# Mutating an antibody Fv against a winged helix protein

The target was a winged helix-turn helix domain-containing protein from Chlamydiota.

Target sequence: MQLKANFLTRNQKDILKARHRHERDKRLCDRITSILLLDEGWTYPQVAHALLLDDDTIRRYYKTYLEDGKEALLHLNYTGKACRLNQSQLEQLKT

Starting heavy (HC) and light (LC) chains, each numbered sequentially: VH: QITLKESGPTLVKPTQTLTLTCTFSGFSLSKNGVGVSWIRQPPGKALEWLASIGDDVPNYYNPSLKSRLTVTKDTSKNQVVLTMTNMDPVDTATYYCARERFNILDYWGQGTLVTVSS VL: DIQMTQSPSSLSTSVGDRVTITCRASQDIYKDLAWYQQKPGKAPKLLIYDASTLQSGVASRFSGSGSGTDFTFTISSLQPEDVATYFCQQYITLPYTFGQGTKLEIK

Modelled complex:
């Protein structure tokens, strides 16, 4: 066993699976899948290979989940410029 | 003001069962990856992780010792108990409990020396 | 299990000297490495985690670096109170495993 498997409670696992079922953002789905696979005892390289991500990214998702929980994990950190429109600004343009 | 303290017998005879209690304060077991771990150190040798226990997750045990180890908790008393069966002179060591937070052992008890001898 | 190998096993040096201790993991542990100080008859004290992050309340003369399999622990200027045994530990996988220790003494 390469990681501390079975670190999720049944409730946490059910919540993540339910969120994954209805989530449409690929990046969030990958994050949820990473946590679920790590809970099954997959290693960072195995998860990274399956999701076409790098090992350090999987490690970061794991550490974020452990330290700050599901909501922090599922918070998308946009790396674009500060001038990108937020959701409210986008809705105003549509009108 | 996080503290942990080990208590229990200091002398155990071969084949007997060791029971150690860790009493802690300044934190509680929680679902945020906080737990208590047991670690031992034979005289002059490296530290060896034994077990970890948290809240609402499975206990974790060192595979080399798993058949001999049990950890339990009493969250109302802020206590964790290690039970180790069939003690042998090679199990002579200082036994520590430590807080495990996000897989890191950040606060340790003072330790208790357990001697296994006839 | 992941083996942690420290070098040197012991070291004798002078107050004010720079001290360097290395730790090698038998496989990639990324940055999931901690350094501990243990004085005789006392519990280990966490100094550094995540290979390079200093634990709160720890003196700034202590530092760590590395990732993957090769890690370095440094005391920039040795003080008399730093006489101790130092251990590395990986926590990427269970069982958590520790280096055998480096005993640091003053000449």
């Amino acid at each position: 066993m390469q990681l501390k498997a079975n670190f999720l409670t049944r409730n946490q696992k059910d919540i993540l699976k339910a969120r994954h079922r209805h989530e449409r953002d690929k990046r969030l789905c990958d994050r949820i899948t990473s946590i679920l696979l790590l809970d099954e005892g997959w290693t960072y390289p195995q998860v990274a290979h399956a999701l076409l991500l790098d090992d350090d990214t999987i490690r970061r998702y794991y550490k974020t989940y452990l330290e700050d929980g599901k909501e922090a994990l599922l918070h998308l950190n946009y790396t674009g410029k500060a001038c990108r429109l937020n959701q409210s600004q986008l809705e105003q343009l549509k009108t | 003001q996080i503290t942990l303290k080990e208590s229990g017998p200091t002398l155990v005879k071969p084949t007997q069962t060791l029971t150690l209690t860790c009493t802690f304060s300044g934190f509680s077991l929680s679902k945020n990856g906080v737990g208590v771990s047991w670690i031992r150190q034979p005289p002059g040798k490296a530290l060896e992780w034994l077990a970890s226990i948290g809240d609402d997750v499975p206990n974790y045990y060192n595979p080399s010792l798993k058949s001999r180890l049990t950890v339990t908790k009493d969250t109302s008393k802020n206590q964790v108990v290690l039970t180790m069966t069939n003690m042998d002179p090679v199990d002579t060591a200082t036994y520590y409990c430590a807080r495990e937070r996000f897989n890191i052992l950040d606060y340790w008890g003072q330790g208790t020396l357990v001697t296994v001898s006839s | 299990d992941i083996q942690m190998t420290q070098s040197p096993s012991s070291l004798s040096t002078s107050v004010g000297d720079r001290v360097t201790i290395t730790c090698r993991a038998s496989q990639d542990i990324y940055k999931d490495l901690a350094w501990y100080q243990q004085k005789p008859g006392k519990a280990p004290k966490l100094l550094i985690y995540d290979a390079s992050t200093l634990q709160s309340g720890v003196a700034s003369r202590f530092s760590g670096s590395g990732s993957g399999t090769d890690f370095t622990f440094t005391i920039s200027s040795l003080q008399p109170e730093d006489v101790a045994t130092y251990f590395c530990q990986q926590y990427i996988t269970l069982p958590y495993t520790f280096g055998q220790g480096t005993k640091l003494e003053i000449k």

All structures and binding effects described here were computed, and would need confirming by experiment.

## Design 1

LC leucine 94, in CDR-L3, rested against target Lys4 and was mutated to aspartate. Predicted affinity was much lower than for the starting design, and no reliable pose emerged. Although aspartate can pair with lysine, this position may have needed a nonpolar partner for the lysine's hydrocarbon stem.

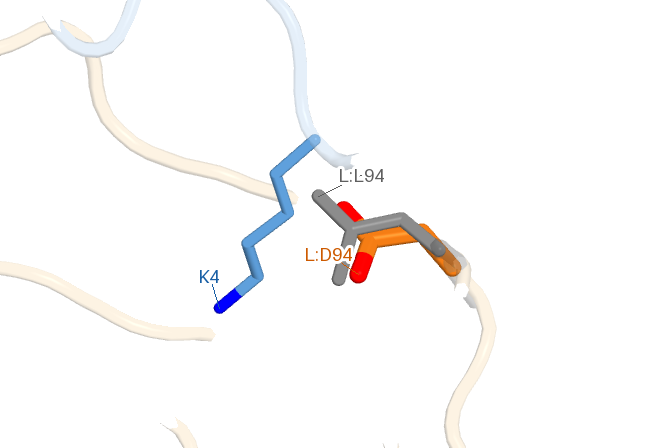
LC leucine 94 to aspartate beside target Lys4, with the old side chain gray, the new one orange and target residues blue. Here and below, any dashes link polar atoms that lie close in one sampled model; the discussion ignores those that don't recur across predictions.

## Design 2

Three mutations came together: HC asparagine 103 to isoleucine, LC leucine 94 to lysine and LC tyrosine 96 to serine. The asparagine, in CDR-H3, had hydrogen-bonded to target Tyr62, while the leucine lay against target Lys4 and the tyrosine grazed it.

Predicted affinity fell far below that of the start. The binder could not be placed with confidence, so repulsion between the two lysines was only one possible cause.

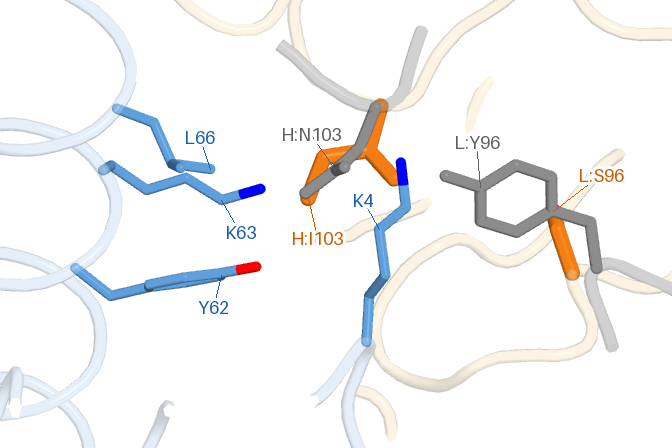
HC asparagine 103 to isoleucine and LC tyrosine 96 to serine, overlaid on the earlier pose near target Lys4, Tyr62, Lys63 and Leu66.

## Design 3

HC proline 58 to glutamine altered a CDR-H2 residue that sat against target Asn6. The result was lower predicted affinity, leaving the start as the running best. The pose was uncertain, but proline's rigid ring may have helped shape the loop.

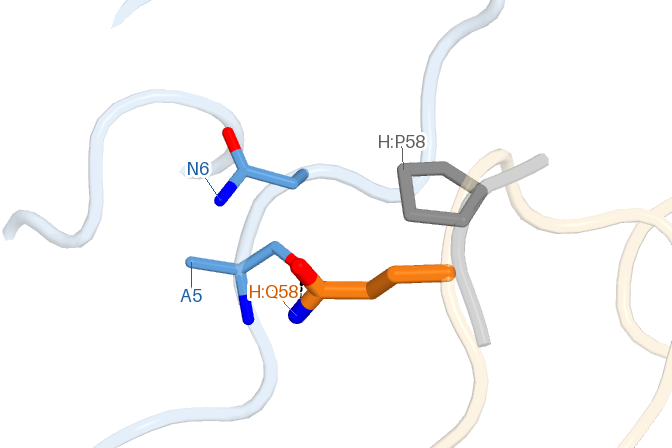
HC proline 58 to glutamine near target Ala5 and Asn6.

## Design 4

HC asparagine 32 to isoleucine, in CDR-H1, was paired with LC tyrosine 91 to aspartate, in CDR-L3. The old residues had only brushed target Leu66 and Lys63, respectively. Predicted affinity was higher, and this became the running best.

HC Ile32 lightly touched target Gln12, Tyr65, Leu66 and Gly69, while LC Asp91 grazed Lys63. HC Val57 gained contact with target Thr9, and LC Asp50 no longer sat near the like-charged target Glu67, though LC Ile92 left target Tyr44. Broader nonpolar contact or better charge matching could have helped, but neither mutation was tested alone.

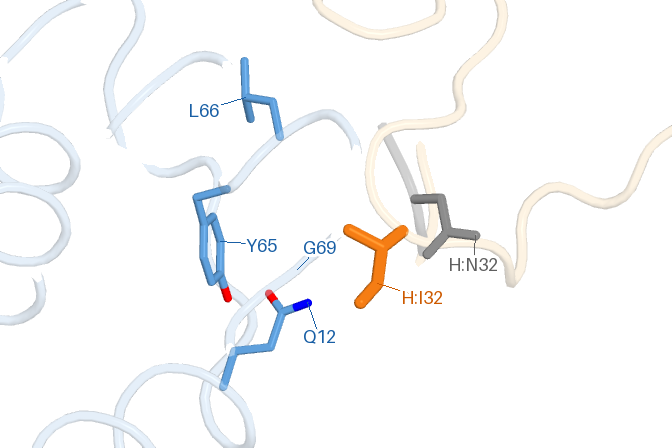
HC asparagine 32 to isoleucine among target Gln12, Tyr65, Leu66 and Gly69.

## Design 5

The HC received glycine 33 to alanine, tyrosine 60 to leucine and phenylalanine 102 to proline. The glycine had skimmed target Leu66, and the phenylalanine had covered Leu66 and Glu67. The tyrosine had leaned on target Lys4 and hydrogen-bonded to the backbone of Ala5 and Asn6.

This design was dropped, with much lower predicted affinity and no dependable pose. Leucine lacks tyrosine's hydroxyl and proline could have distorted CDR-H3, so there were several plausible causes.

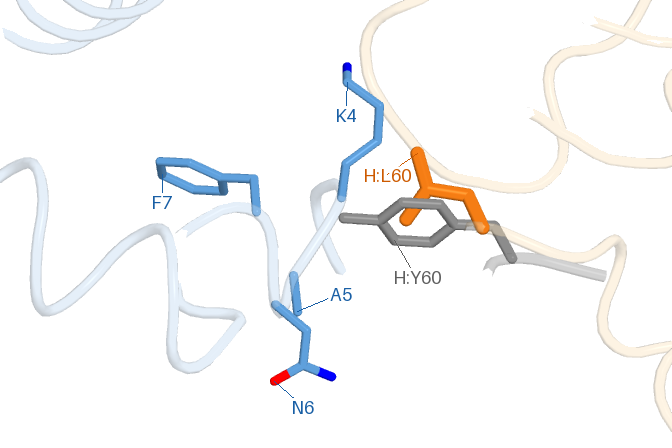
HC tyrosine 60 to leucine beside target Lys4, Ala5, Asn6 and Phe7.

## Design 6

HC phenylalanine 102 to alanine removed the CDR-H3 ring that lay across target Leu66 and Glu67. Predicted affinity was much higher, and the mutation joined the running best.

The alanine still touched Leu66. Meanwhile HC Ile32 settled against target Gln12, and LC Ile92 regained target Tyr44. Gains on both chains suggested that the bulky ring had kept the binder from seating closely against this helix.

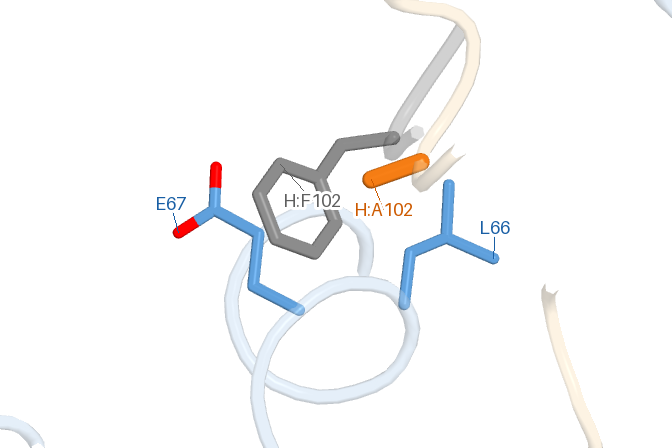
HC phenylalanine 102 to alanine beside target Leu66 and Glu67.

## Design 7

LC tyrosine 30 to aspartate accompanied a reversion, LC aspartate 91 to tyrosine. In the running best, LC Tyr30 of CDR-L1 lay against target Tyr44 and Asp55, hydrogen-bonding to the latter, and LC Asp91 now formed a salt bridge with target Lys63.

The pair gave far lower predicted affinity and was discarded. No trustworthy pose was found, though placing an acid near Asp55 and removing one from Lys63 could both have hurt.

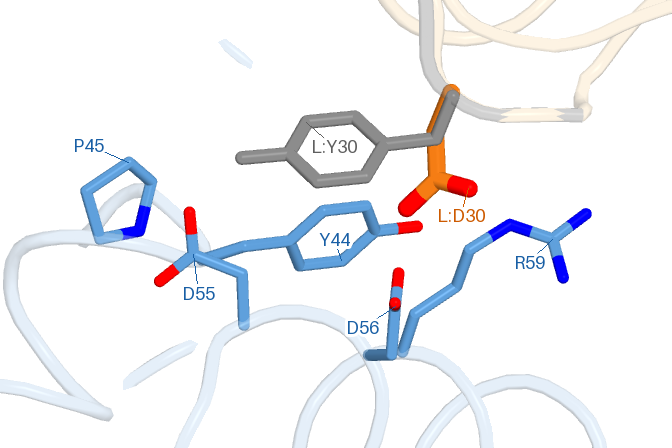
LC tyrosine 30 to aspartate, overlaid on the earlier pose near target Tyr44, Asp55 and Arg59.

## Design 8

The mutations were all in the HC: alanine 102 to isoleucine, asparagine 103 to aspartate and leucine 105 to phenylalanine. The alanine had touched target Leu66, the asparagine had hydrogen-bonded to target Lys4 and Tyr62, and the leucine had no stable contact.

Predicted affinity came out lower, so none was kept. Yet HC Ile102 reached target Leu66 and Glu67, and HC Asp103 formed a salt bridge with Lys4 while retaining the Tyr62 bond. HC Phe105 found no steady partner. Added bulk may have been responsible, but the contacts did not show why.

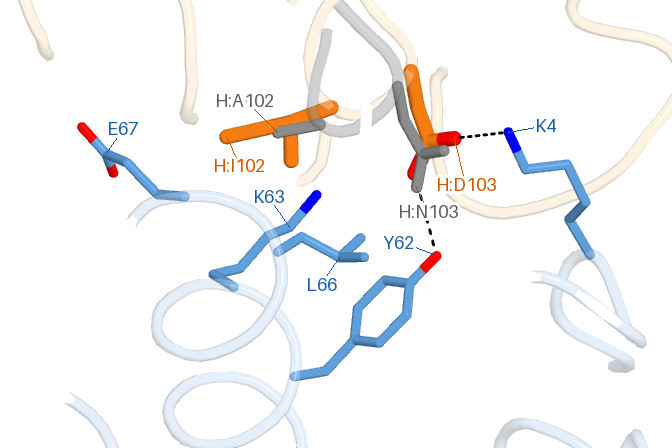
HC alanine 102 to isoleucine and asparagine 103 to aspartate near target Lys4, Tyr62, Leu66 and Glu67.

## Design 9

LC threonine 93 to alanine trimmed a CDR-L3 residue that touched target Met1 and hydrogen-bonded to the backbone of Gln2. Predicted affinity was about the same, and the running best stood. The alanine only grazed target Gln2 and Leu3, suggesting that the threonine's contacts at this end of the chain contributed little.

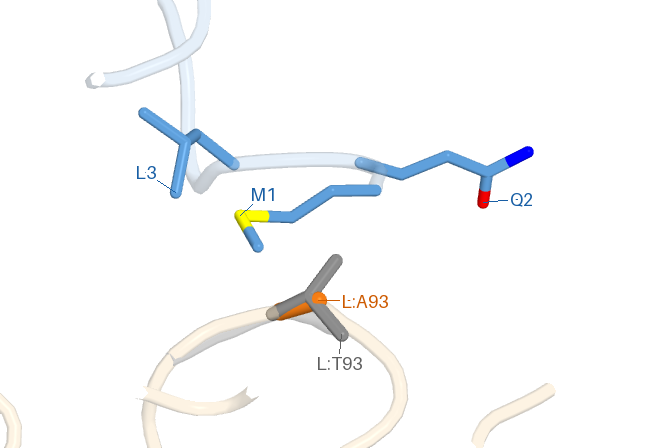
LC threonine 93 to alanine beside target Met1, Gln2 and Leu3.

## Design 10

This design combined HC proline 58 to leucine, LC aspartate 32 to histidine and LC aspartate 50 to glutamate. The proline had contacted target Asn6. Both aspartates had formed salt bridges with target Arg59, and LC Asp32 had also paired with target Lys63 and hydrogen-bonded to Tyr44.

Predicted affinity was much lower, and the design was set aside without a credible pose. Disturbing the acids facing the target's basic helix was a likely cost, though losing the proline may also have mattered.

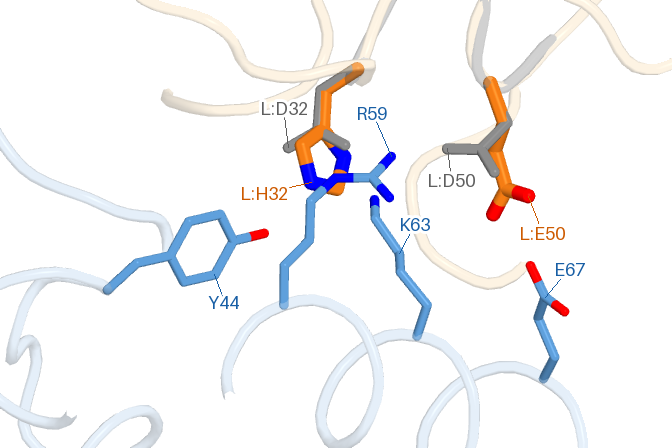
LC aspartate 32 to histidine and aspartate 50 to glutamate, overlaid on the earlier pose near target Tyr44, Arg59, Lys63 and Glu67.

## Design 11

HC asparagine 103 to isoleucine came with LC threonine 93 to leucine. The asparagine had hydrogen-bonded to target Lys4 and Tyr62, while the threonine had touched target Met1 and bonded to the Gln2 backbone.

Lower predicted affinity left the running best in place. HC Ile103 rested on target Tyr62 and Leu66, and LC Leu93 on Met1 and Gln2, without hydrogen bonds. Since the threonine had seemed dispensable in design 9, lost polar contacts at HC 103 were the likelier cause.

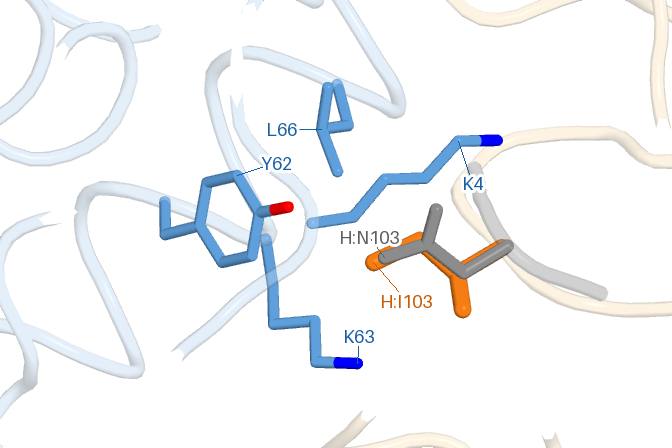
HC asparagine 103 to isoleucine among target Lys4, Tyr62, Lys63 and Leu66.

## Design 12

The mutations were HC isoleucine 32 to aspartate, HC tyrosine 60 to histidine and LC leucine 94 to isoleucine. HC Ile32 had contacted target Gln12. The other two had pressed on target Lys4, with the tyrosine also bonding to the Ala5 and Asn6 backbone.

Predicted affinity dropped steeply, and nothing was carried forward. The pose shifted, leaving HC Asp32 without a steady partner and HC His60 and LC Ile94 with only glancing contacts. The salt bridge from LC Asp91 to target Lys63 also disappeared, as did packing against target Phe7 and Tyr44. Weakening several supports at once probably unseated the binder.

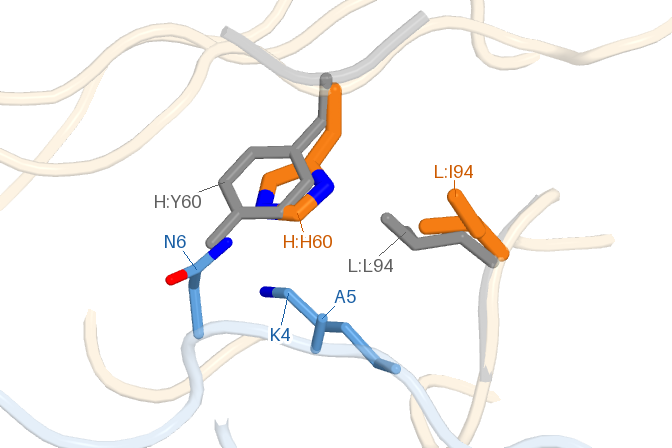
HC tyrosine 60 to histidine and LC leucine 94 to isoleucine near target Lys4, Ala5 and Asn6, with the old binder overlaid on the new pose.

## Design 13

The HC took glycine 35 to arginine, aspartate 55 to glycine and arginine 101 to histidine, one in each CDR. Only HC Arg101 had made a steady contact, a hydrogen bond to the backbone of target Glu67. With higher predicted affinity, this design became the running best.

HC His101 bonded to the backbone of both target Leu66 and Glu67 and nestled against the latter. HC Arg35 brushed target Asn6 and Phe7, while HC Gly55 had no lasting contact. Target Lys4 gained a backbone hydrogen bond with LC Asp91 but lost its salt bridge to HC Glu100 and its bond to HC Asn103. HC Tyr60 also lost its bond to Asn6. The histidine's fit at the helix end may have outweighed these losses, but its effect was not isolated.

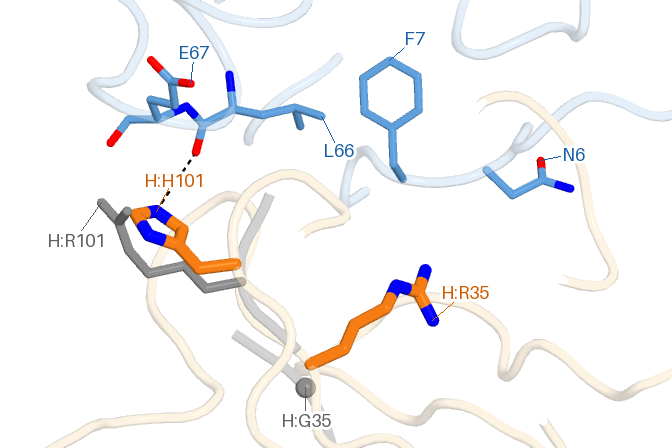
HC arginine 101 to histidine and glycine 35 to arginine with target Asn6, Phe7, Leu66 and Glu67.

## Design 14

HC asparagine 103, now lying against target Lys4 and hydrogen-bonded to Tyr62, was mutated to aspartate on its own. Predicted affinity hardly moved, so the asparagine stayed.

The aspartate kept the Tyr62 bond and added a salt bridge to Lys4. HC Ile32 gained contact with target Leu66, but HC Tyr60 came off Lys4. That loss, or the cost of stripping water from a charge, may have cancelled the gains.

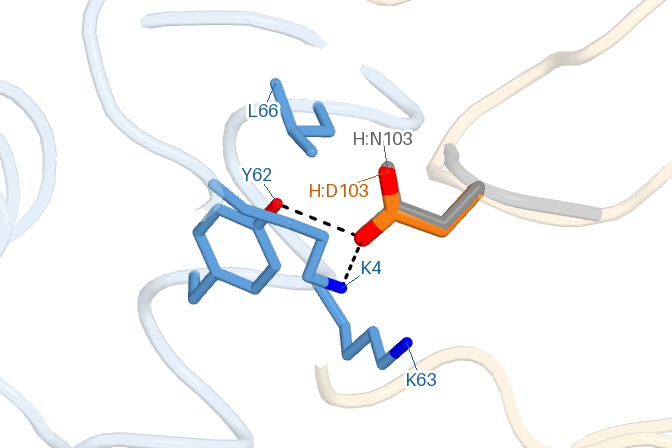
HC asparagine 103 to aspartate among target Lys4, Tyr62, Lys63 and Leu66.

## Design 15

HC tyrosine 60 to glutamate replaced the CDR-H2 residue that leaned on target Lys4 and bonded to the Ala5 backbone. Predicted affinity was lower, and the tyrosine was retained.

The glutamate merely skimmed Ala5 and made no salt bridge with Lys4, while contacts elsewhere were both gained and lost. The site appeared to need tyrosine's reach, ring and hydroxyl more than an opposite charge.

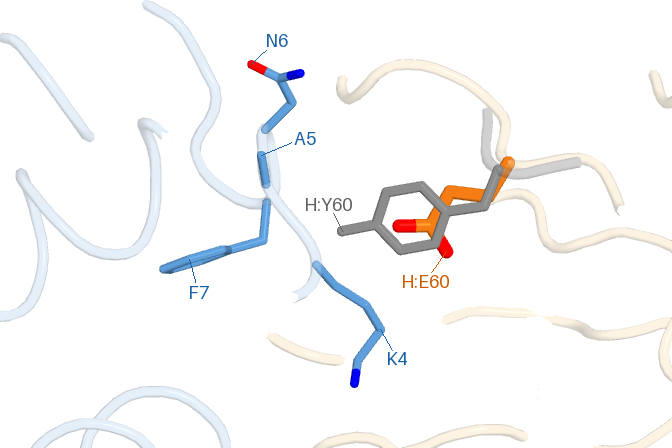
HC tyrosine 60 to glutamate beside target Lys4, Ala5, Asn6 and Phe7.

## Design 16

HC asparagine 103 to aspartate and LC threonine 93 to alanine were combined. The asparagine had engaged target Lys4 and Tyr62, and the threonine target Met1. Predicted affinity was essentially unchanged, and neither was adopted.

HC Asp103 kept the Tyr62 bond and formed salt bridges with target Lys4 and Lys63, while LC Ala93 still touched Met1. HC Tyr60 again lost its hold on Lys4, suggesting that one interaction had been traded for another.

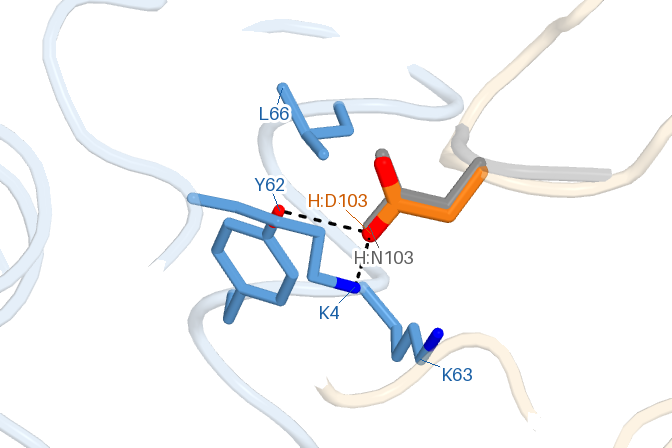
HC asparagine 103 to aspartate with target Lys4, Tyr62, Lys63 and Leu66.

## Design 17

HC proline 58 to leucine and HC asparagine 103 to isoleucine joined LC tyrosine 30 to lysine. On the target, the proline had contacted Asn6, the asparagine Lys4 and Tyr62, and the tyrosine Tyr44 and Asp55. The combination had far lower predicted affinity and was not kept.

HC Leu58 made a backbone hydrogen bond with Asn6, HC Ile103 touched target Lys4, Tyr62 and Leu66, and LC Lys30 formed a salt bridge with Asp55. These apparently could not replace the aromatic packing and the lost hydrogen bonds to target Tyr62, Tyr44 and Leu66.

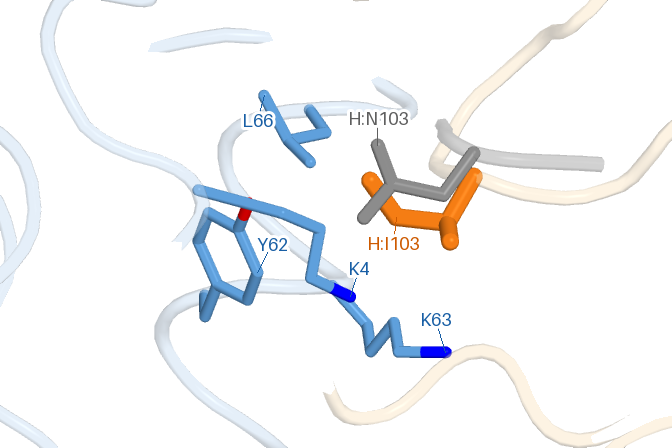
HC asparagine 103 to isoleucine near target Lys4, Tyr62, Lys63 and Leu66.

## Design 18

HC alanine 102 to methionine was paired with LC aspartate 91 to tyrosine. The alanine had rested on target Leu66 and Glu67, and the aspartate had made a salt bridge with target Lys63 and a backbone hydrogen bond to Lys4. Predicted affinity was much lower, so the running best held.

LC Tyr91 kept only the backbone bond. HC Met102 touched the same residues as alanine, but neighbouring HC His101 lost its grip on Leu66 and Glu67. Renewed crowding and the missing charge pair could each have contributed.

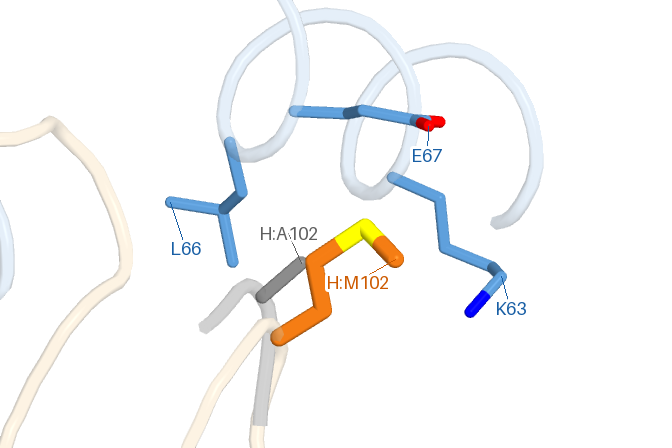
HC alanine 102 to methionine beside target Lys63, Leu66 and Glu67.

## The resulting sequence

Design 13 was the best overall, with a confidently modelled interface and much higher predicted affinity than the start. Its HC carried asparagine 32 to isoleucine, glycine 35 to arginine, aspartate 55 to glycine, arginine 101 to histidine and phenylalanine 102 to alanine. Its LC carried tyrosine 91 to aspartate.

Final sequence: VH: QITLKESGPTLVKPTQTLTLTCTFSGFSLSKIGVRVSWIRQPPGKALEWLASIGGDVPNYYNPSLKSRLTVTKDTSKNQVVLTMTNMDPVDTATYYCAREHANILDYWGQGTLVTVSS VL: DIQMTQSPSSLSTSVGDRVTITCRASQDIYKDLAWYQQKPGKAPKLLIYDASTLQSGVASRFSGSGSGTDFTFTISSLQPEDVATYFCQQDITLPYTFGQGTKLEIK

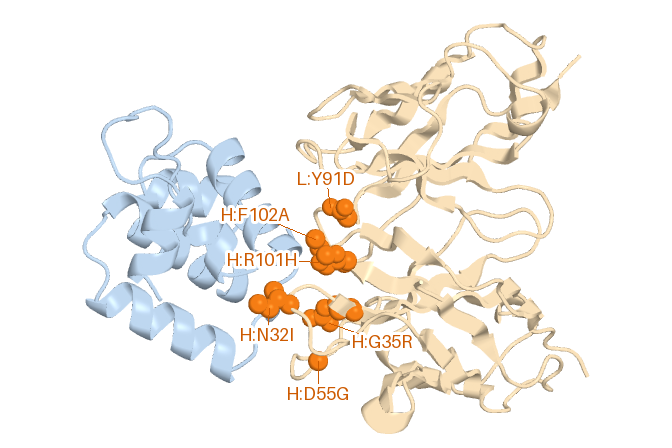
The final complex, with the target pale blue, the binder pale orange and side chains that differ from the start as orange spheres.

## What this target wanted from a binder

Against target Leu66 and Glu67, the predictions favored a small side chain at HC 102, where alanine gave the only gain traced to a single mutation. Beside it, they favored a hydrogen-bonding residue at HC 103, asparagine or aspartate, for target Tyr62. HC His101 and Ile32 also met this helix, though each arrived with other mutations.

The target's basic Arg59 and Lys63 were best matched by aspartates at LC 32, 50 and 91, with LC Tyr30 covering target Tyr44 and Asp55, although this evidence came from combined mutations. Along the target's N-terminal loop, single mutations supported keeping aromatic HC Tyr60 and nonpolar LC Leu94 around Lys4, and rigid HC Pro58 against Asn6. LC 93 tolerated alanine.

The predictions disfavored designs with bulk or proline at HC 102, isoleucine at HC 103, or a charge replacing the packing residue at HC 60, LC 30 or LC 94. Even where a new salt bridge formed, it did not reliably raise predicted affinity.